# Designing a minibinder against ester cyclase

The target is ester cyclase: MNPGLHPSKVTAQFEPLIAAFPDWHWEIRNLTIEGDYLALHLRVTGTHRGTFQGVEPTGCRVTTSQFTLYHLVDGKFADVWDLVDTNSVIEQIEQGKAVL

Our starting minibinder is: MSYEERMLELVFGGFSDEKIQKFLESLKEEGIDLDDAEDVVLRNLFKFLKDYVDDPNSSEESAKRRVNEVAAAFLYLLMEIAIFKANQ

Predicted structure:
């Protein structure tokens, strides 16, 4: 992921994740607001239904973490920093593949 | 009604894939700048979460559950607009 990109470019980075996990779901675990910054710690879940980083669908449920920091300037989406723990996702789907 | 009002109805009134796609198509049909649509969604999410943080009753479990449901809807819609934009 390339944090600090324009909002439209950040969202393109999530497209492979949604393609592989179409039921991708966020739950807020922690949140902090300071001025015009919104920081989110998210629990993320999904079912592995499409190829992700070369691993073919396994049907496994995954749970991982996402940290996102949004910055608004004059009501506009100025910056976003996203970090998704995709290493954990890969470990879980690789383990599910071995069980199949 | 404005697309912002339609967005809020979608977020608070319950999603379906059909409703989301109809909303996205309406943005395209009306010539809405999708970057502006992303700003609108994020601004409303920010305001919603700020109101939650400032509410003295925000520690109640039912309030937390409701906030998570609505925030997840805002985040999902933001992502769907971005994917729609990327596929245009």
């Amino acid at each position: 992921m390339n944090p600090g990109l324009h909002p439209s470019k950040v969202t393109a980075q999530f497209e492979p994740l949604i393609a592989a996990f179409p039921d991708w779901h966020w739950e807020i675990r922690n949140l902090t607001i300071e001025g015009d910054y919104l920081a989110l710690h998210l629990r993320v879940t999904g079912t592995h239904r499409g190829t992700f980083q070369g691993v073919e669908p396994t049907g496994c449920r995954v749970t991982t973490s996402q940290f996102t920091l949004y910055h608004l300037v004059d009501g506009k989406f100025a910056d976003v920093w996203d970090l998704v723990d995709t290493n954990s996702v890969i470990e879980q789907i690789e383990q599910g593949k071995a069980v199949l | 009604m404005s697309y912002e009002e339609r967005m809020l109805e979608l977020v608070f009134g319950g999603f379906s894939d059909e409703k989301i796609q109809k909303f996205l198509e309406s943005l395209k049909e009306e010539g809405i700048d999708l970057d502006d649509a992303e700003d609108v969604v994020l601004r409303n999410l920010f305001k919603f979460l700020k109101d939650y943080v400032d509410d003295p009753n925000s520690s109640e479990e039912s309030a937390k559950r409701r906030v998570n449901e609505v925030a997840a809807a805002f985040l999902y819609l933001l992502m769907e607009i971005a994917i729609f934009k990327a596929n245009q």

Nothing here is measured in a lab: every structure and every effect is a computer prediction.

## Helix 4 and the target's aromatic residues

We begin with M to V at position 79, in the binder's helix 4. The predicted verdict is an equivalent binder. Methionine rests against the target's I18 and W26, while valine keeps W26 and trades I18 for F14. One hydrophobic contact seems to stand in for another, and the starting design remains the incumbent.

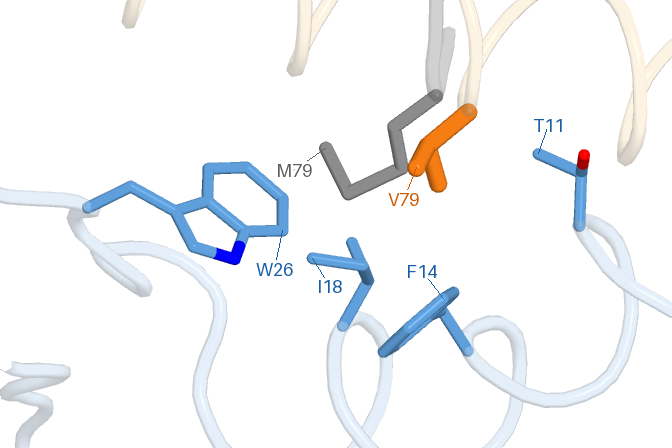
M to V at position 79 near the target's F14, I18 and W26, with the old side chain gray, the new one orange and target residues blue. Here and below, any dashes link polar atoms that lie close in one sampled model; a bond that most other predictions lack is treated as absent in the text.

Next comes Y to R at position 76, on the same helix. This design's affinity is estimated to be higher than the incumbent's. Both side chains lie against the target's W26, so the contacts alone don't explain the gain. Arginine's positive charge may suit the face of the tryptophan ring. We carry R76 forward in a new incumbent.

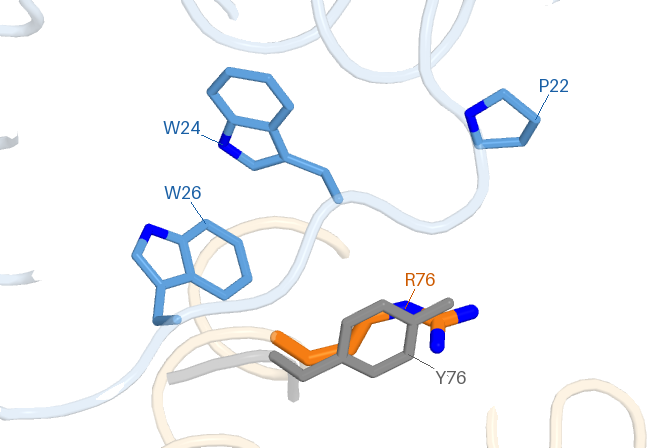
Y to R at position 76, with the target's P22, W24 and W26.

Two residues along, we swap L to K at position 78. This likely disfavors complex formation. Leucine nestles against the target's Y70 and F77, whereas lysine only grazes V10 and Y70, and the binder's D39 stops leaning on the target's K76. A charged tip is probably a poor match for this aromatic patch. Leucine stays.

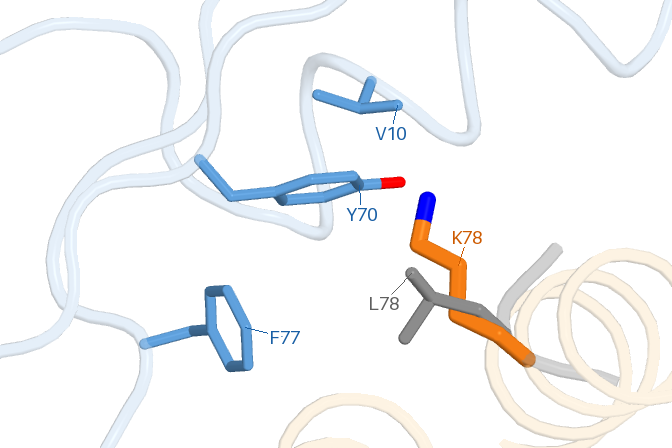
L to K at position 78, with the target's V10, Y70 and F77.

## The start of helix 3 and the end of helix 4

Over in the binder's helix 3, take D to G at position 39. The verdict, as modelled, is a severely impaired binder. Aspartate sits against the target's K76 and hydrogen-bonds to the backbone of F77. Glycine, with no side chain to do either job, merely brushes F77, and the binder shifts on the target. That suggests D39 helps hold it in position, and we keep it.

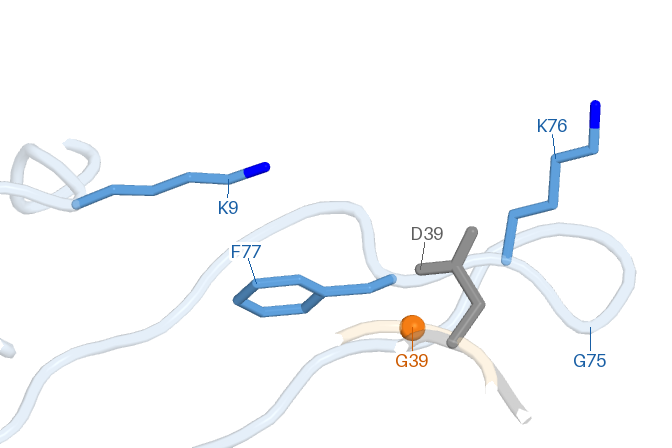
D to G at position 39, with the target's G75, K76 and F77.

One turn earlier, we try D to E at position 35. Estimated affinity is close to the incumbent's. Aspartate has no steady partner on the target, and the longer glutamate just skims the target's H6. The swap keeps the charge and adds little contact, which may be why it goes unnoticed. The incumbent stands.

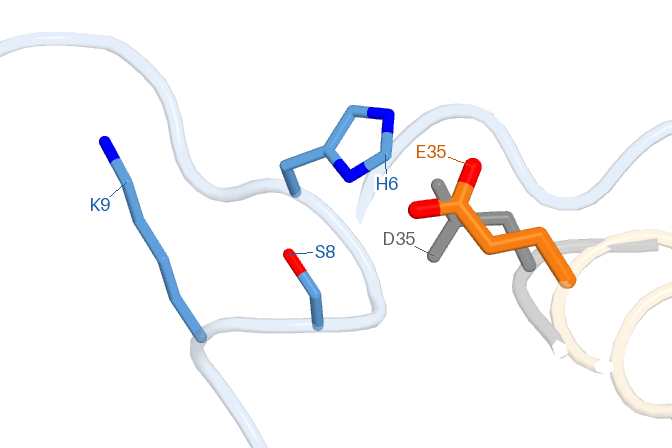
D to E at position 35, with the target's H6, S8 and K9.

Back on helix 4, the swap is A to K at position 82. It likely disfavors complex formation strongly. Alanine's methyl group fits against the target's V10 and T11, while lysine makes only glancing contact with those two and F14. I read this as a snug spot that poorly accommodates a long, charged side chain. We keep alanine.

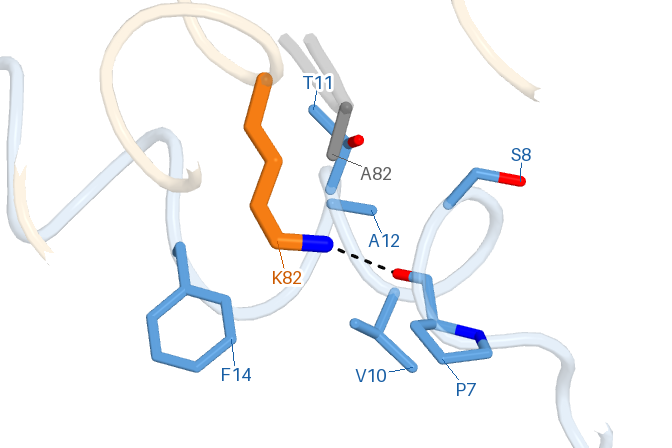
A to K at position 82, with the target's V10, T11 and F14.

Now consider D to L at position 39. The predicted verdict is a greatly impaired binder. Leucine gives up the contact with the target's K76 and the hydrogen bond to F77, meeting the target's P7 instead. Other contacts reshuffle: the binder's L49, for example, trades the target's I28 for L40. Since glycine and leucine both fare badly, aspartate's polar group is probably what counts, and D39 stays.

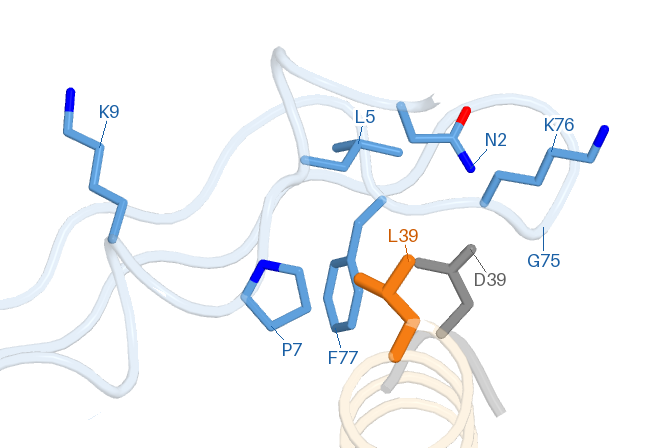
D to L at position 39, with the target's P7, K76 and F77.

Near the tip of helix 4, we make N to Y at position 87. Affinity is estimated to be about that of the incumbent. Asparagine hardly reaches the target's E15 in the incumbent, while tyrosine both lies against it and forms a hydrogen bond. The binder's N68 also picks up the target's E27. So extra contacts need not bring a predicted gain, and the swap is left behind.

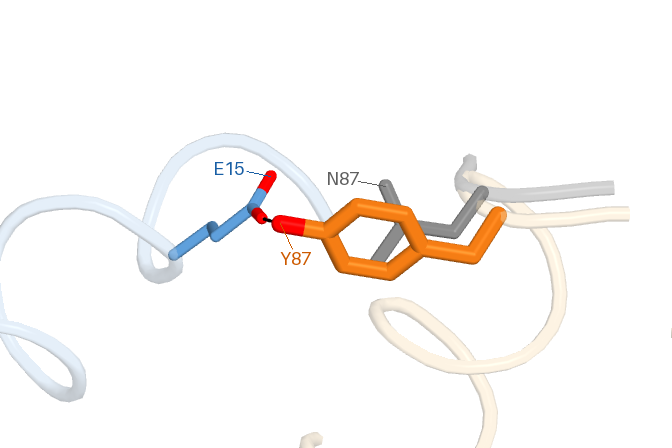
N to Y at position 87, with the target's E15.

## Along helix 3

Our next design has Y to N at position 52. This likely works heavily against complex formation. The tyrosine ring covers the target's L31, but the small, polar asparagine finds no lasting contact. The binder's L49, N68 and A71 also lose their hold on the target's I28, and new contacts elsewhere don't compensate. The ring may steady this whole end of the interface, and we retain it.

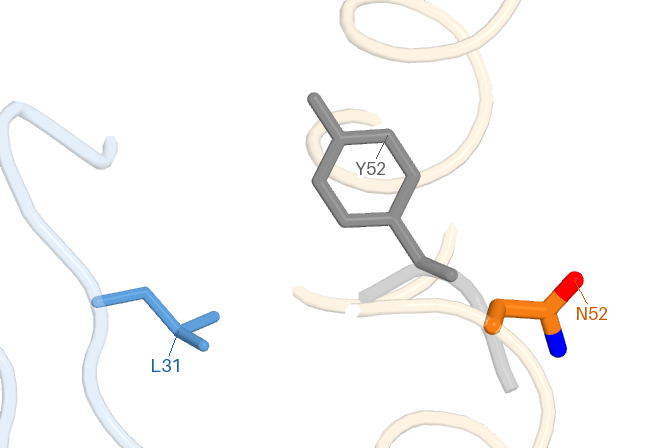
Y to N at position 52, with the target's L31.

Then we have D to E at the binder's position 36. The computed verdict is an equivalent binder. Neither acid engages the target steadily, although the binder's N68 gains contact with the target's E27. That fits a conservative swap outside the binding surface, and the incumbent is unchanged.

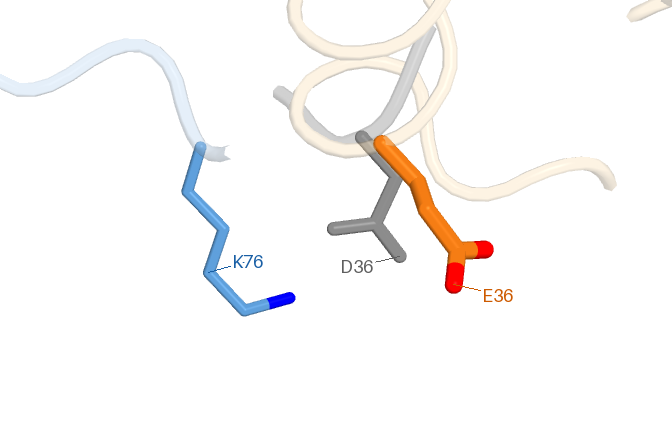
D to E at position 36, with the target's K76.

Next door is D to G at position 35. Here the estimated affinity falls below the incumbent's. Neither residue holds a contact with the target, yet the binder's L75 loses the target's L42, so the cause looks indirect. Glutamate was tolerated here, and glycine may loosen the helix or remove a useful negative charge. Aspartate stays.

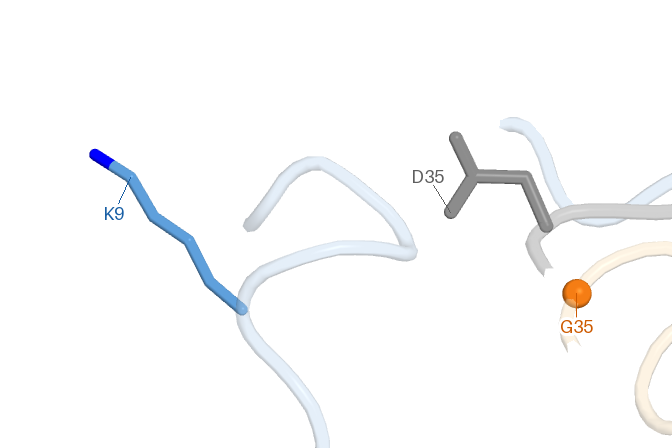
D to G at position 35, with the target's K9.

In the middle of helix 3, we swap F to L at position 46. Complex formation is likely much less favorable. Phenylalanine spans the target's I33, D36, Y37, L38 and L72, and with leucine the prediction cannot place the binder reliably. We therefore can't trust any new contacts, but hydrophobicity alone seems insufficient to replace the broad ring. F46 remains.

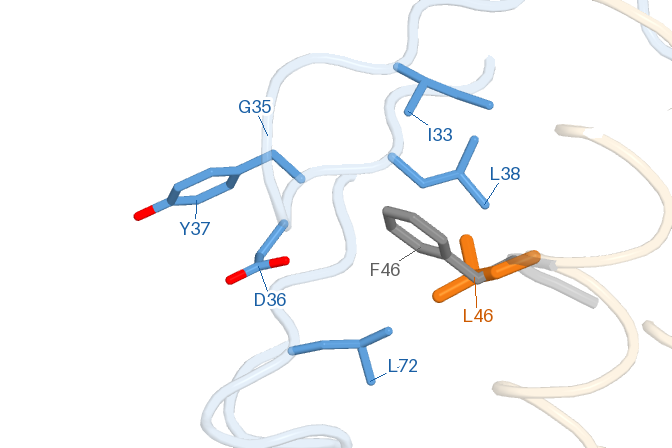
F to L at position 46, with the target's I33, D36, Y37, L38 and L72.

One turn on comes K to V at position 50. The predicted verdict is a badly impaired binder. Both lysine and valine contact the target's I33, so the contacts leave the drop unexplained. Valine lacks lysine's reach and charge, and its branched shape is less comfortable in a helix, any of which could matter. We keep lysine.

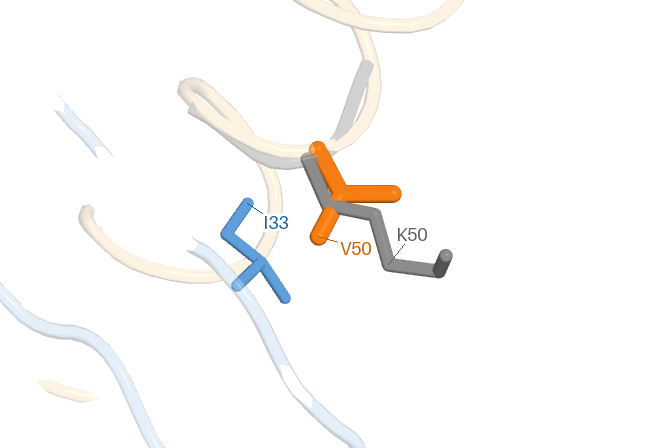
K to V at position 50, with the target's I33.

## Helices 3 and 4 together

On helix 4, we now make E to L at position 80. The design's estimated affinity is higher than the incumbent's. Neither residue has a steady target contact, but the binder's R76, one turn away, gains hydrogen bonds to the backbone of the target's P22 and W24. Perhaps glutamate was drawing that arginine toward itself, and removing the charge frees it to reach the target. This design, carrying R76 and L80, becomes the incumbent.

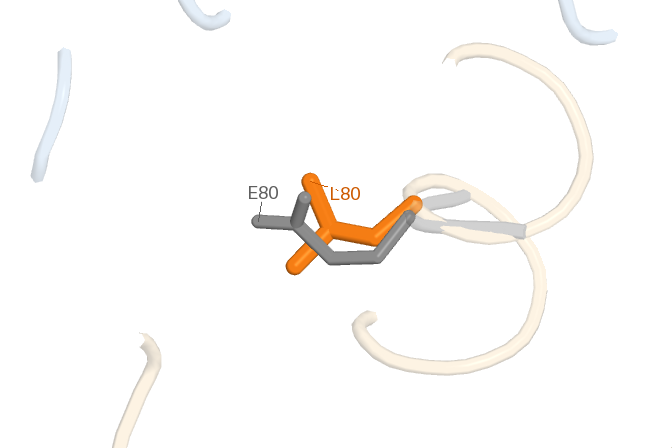
E to L at position 80, with no target residue near enough to be drawn.

Returning to helix 3, we try F to S at position 46. The swap likely disfavors complex formation by a wide margin. Phenylalanine's contacts with the target's I33, D36, Y37, L38 and L72 give way to a binding arrangement too uncertain to interpret. Serine is small and polar, and presumably covers little of that largely hydrophobic surface. We leave it behind.

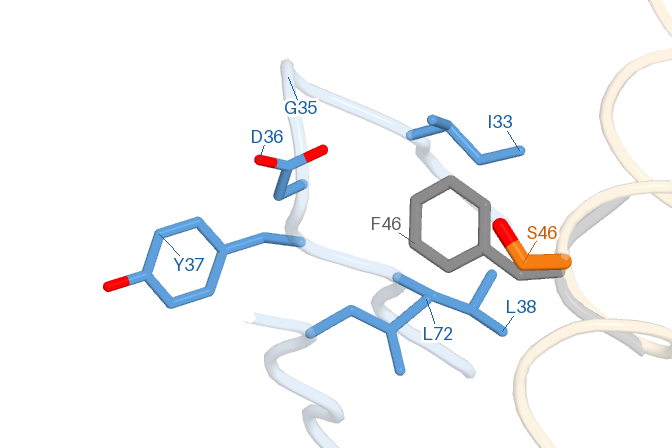
F to S at position 46, with the variant overlaid on the earlier design's pose beside the target's I33, Y37, L38 and L72.

Now look at L to I at position 78. The modelled verdict is an impaired binder. Isoleucine leaves the target's Y70 and F77 and only brushes T11. The binder's M79 loses the target's F14, though I83 gains the target's I18. Isoleucine is as hydrophobic as leucine but branches closer to the backbone, so together with the lysine result this suggests that leucine's shape matters. L78 stays.

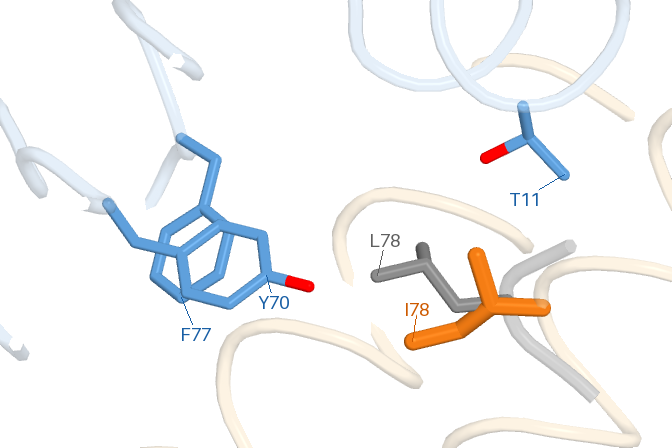
L to I at position 78, with the target's T11, Y70 and F77.

Farther along that helix is I to K at position 83. Affinity is estimated to be far below the incumbent's. Isoleucine lies against the target's E15. You might expect lysine to pair with that acid, but it settles against the target's I18. The binder's E38 gains a hydrogen bond to the target's T11, while D39 loses its bond to F77 and the binder's L42 and L75 each lose a contact. The charge may unsettle the wider fit, and we keep isoleucine.

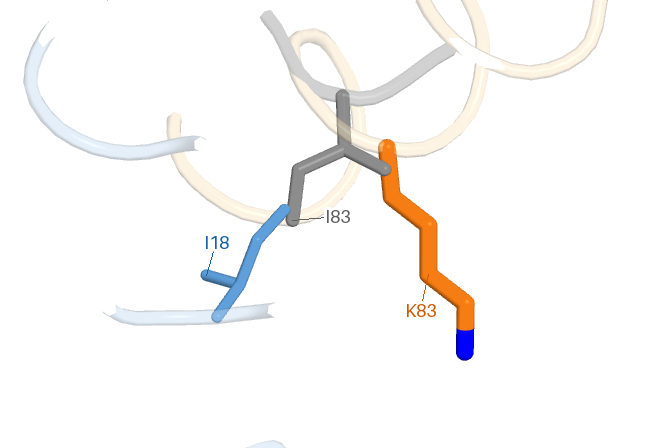
I to K at position 83, with the earlier binder overlaid on the new pose beside the target's I18.

We revisit F to L at position 46, now with L80 present. It likely disfavors complex formation sharply. Of phenylalanine's partners on the target, leucine retains only faint contact with L38 and L72. The binder's I83 picks up the target's I18, to no apparent avail. Once again the ring's breadth seems necessary, and the incumbent holds.

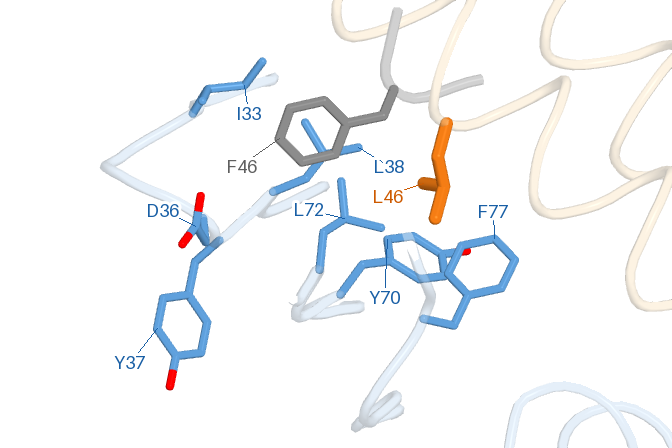
F to L at position 46, with the target's I33, Y37, L38 and L72.

## What the target wants

The best design combines Y to R at position 76 with E to L at position 80. It is predicted to bind far better than the starting design, through a confidently modelled interface.

Its sequence is: MSYEERMLELVFGGFSDEKIQKFLESLKEEGIDLDDAEDVVLRNLFKFLKDYVDDPNSSEESAKRRVNEVAAAFLRLLMLIAIFKANQ

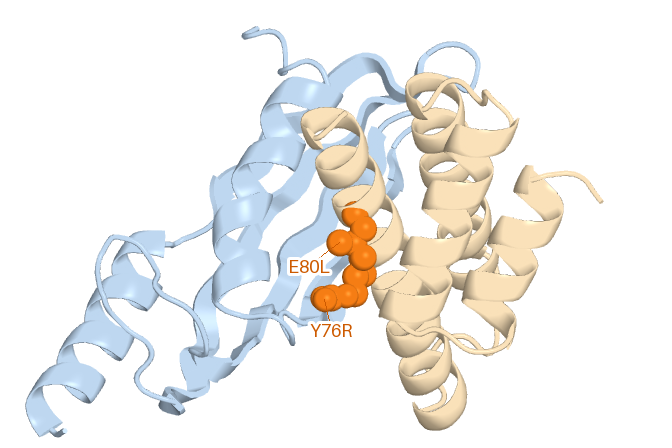
The whole final complex, with the target pale blue, the binder pale orange and the swapped side chains R76 and L80 as orange spheres.

The predictions favor a hydrophobic contact surface built from the binder's helices 3 and 4. They favor a broad aromatic ring at position 46, spanning the target's I33, L38 and L72, and tyrosine at 52, over the target's L31. They prefer leucine at 78 against the target's Y70 and F77, little alanine at 82 against T11, and isoleucine at 83. The binder's L42, L49 and L75 add to this surface, though none was swapped.

Among the polar residues, the predictions favor aspartate at 39, bonded to the backbone of the target's F77, and lysine at 50. They also favor arginine at 76, which lies on the target's W26 and reaches the backbone of P22 and W24 when leucine occupies binder position 80.

There is some modelled freedom: glutamate at 35 or 36, valine at 79 and tyrosine at 87 each change little. What the predictions tell us to avoid is shrinking the rings at 46 or 52, replacing the acid at 39 with glycine or leucine, putting glycine at 35, valine at 50 or isoleucine at 78, and bringing lysine into 78, 82 or 83.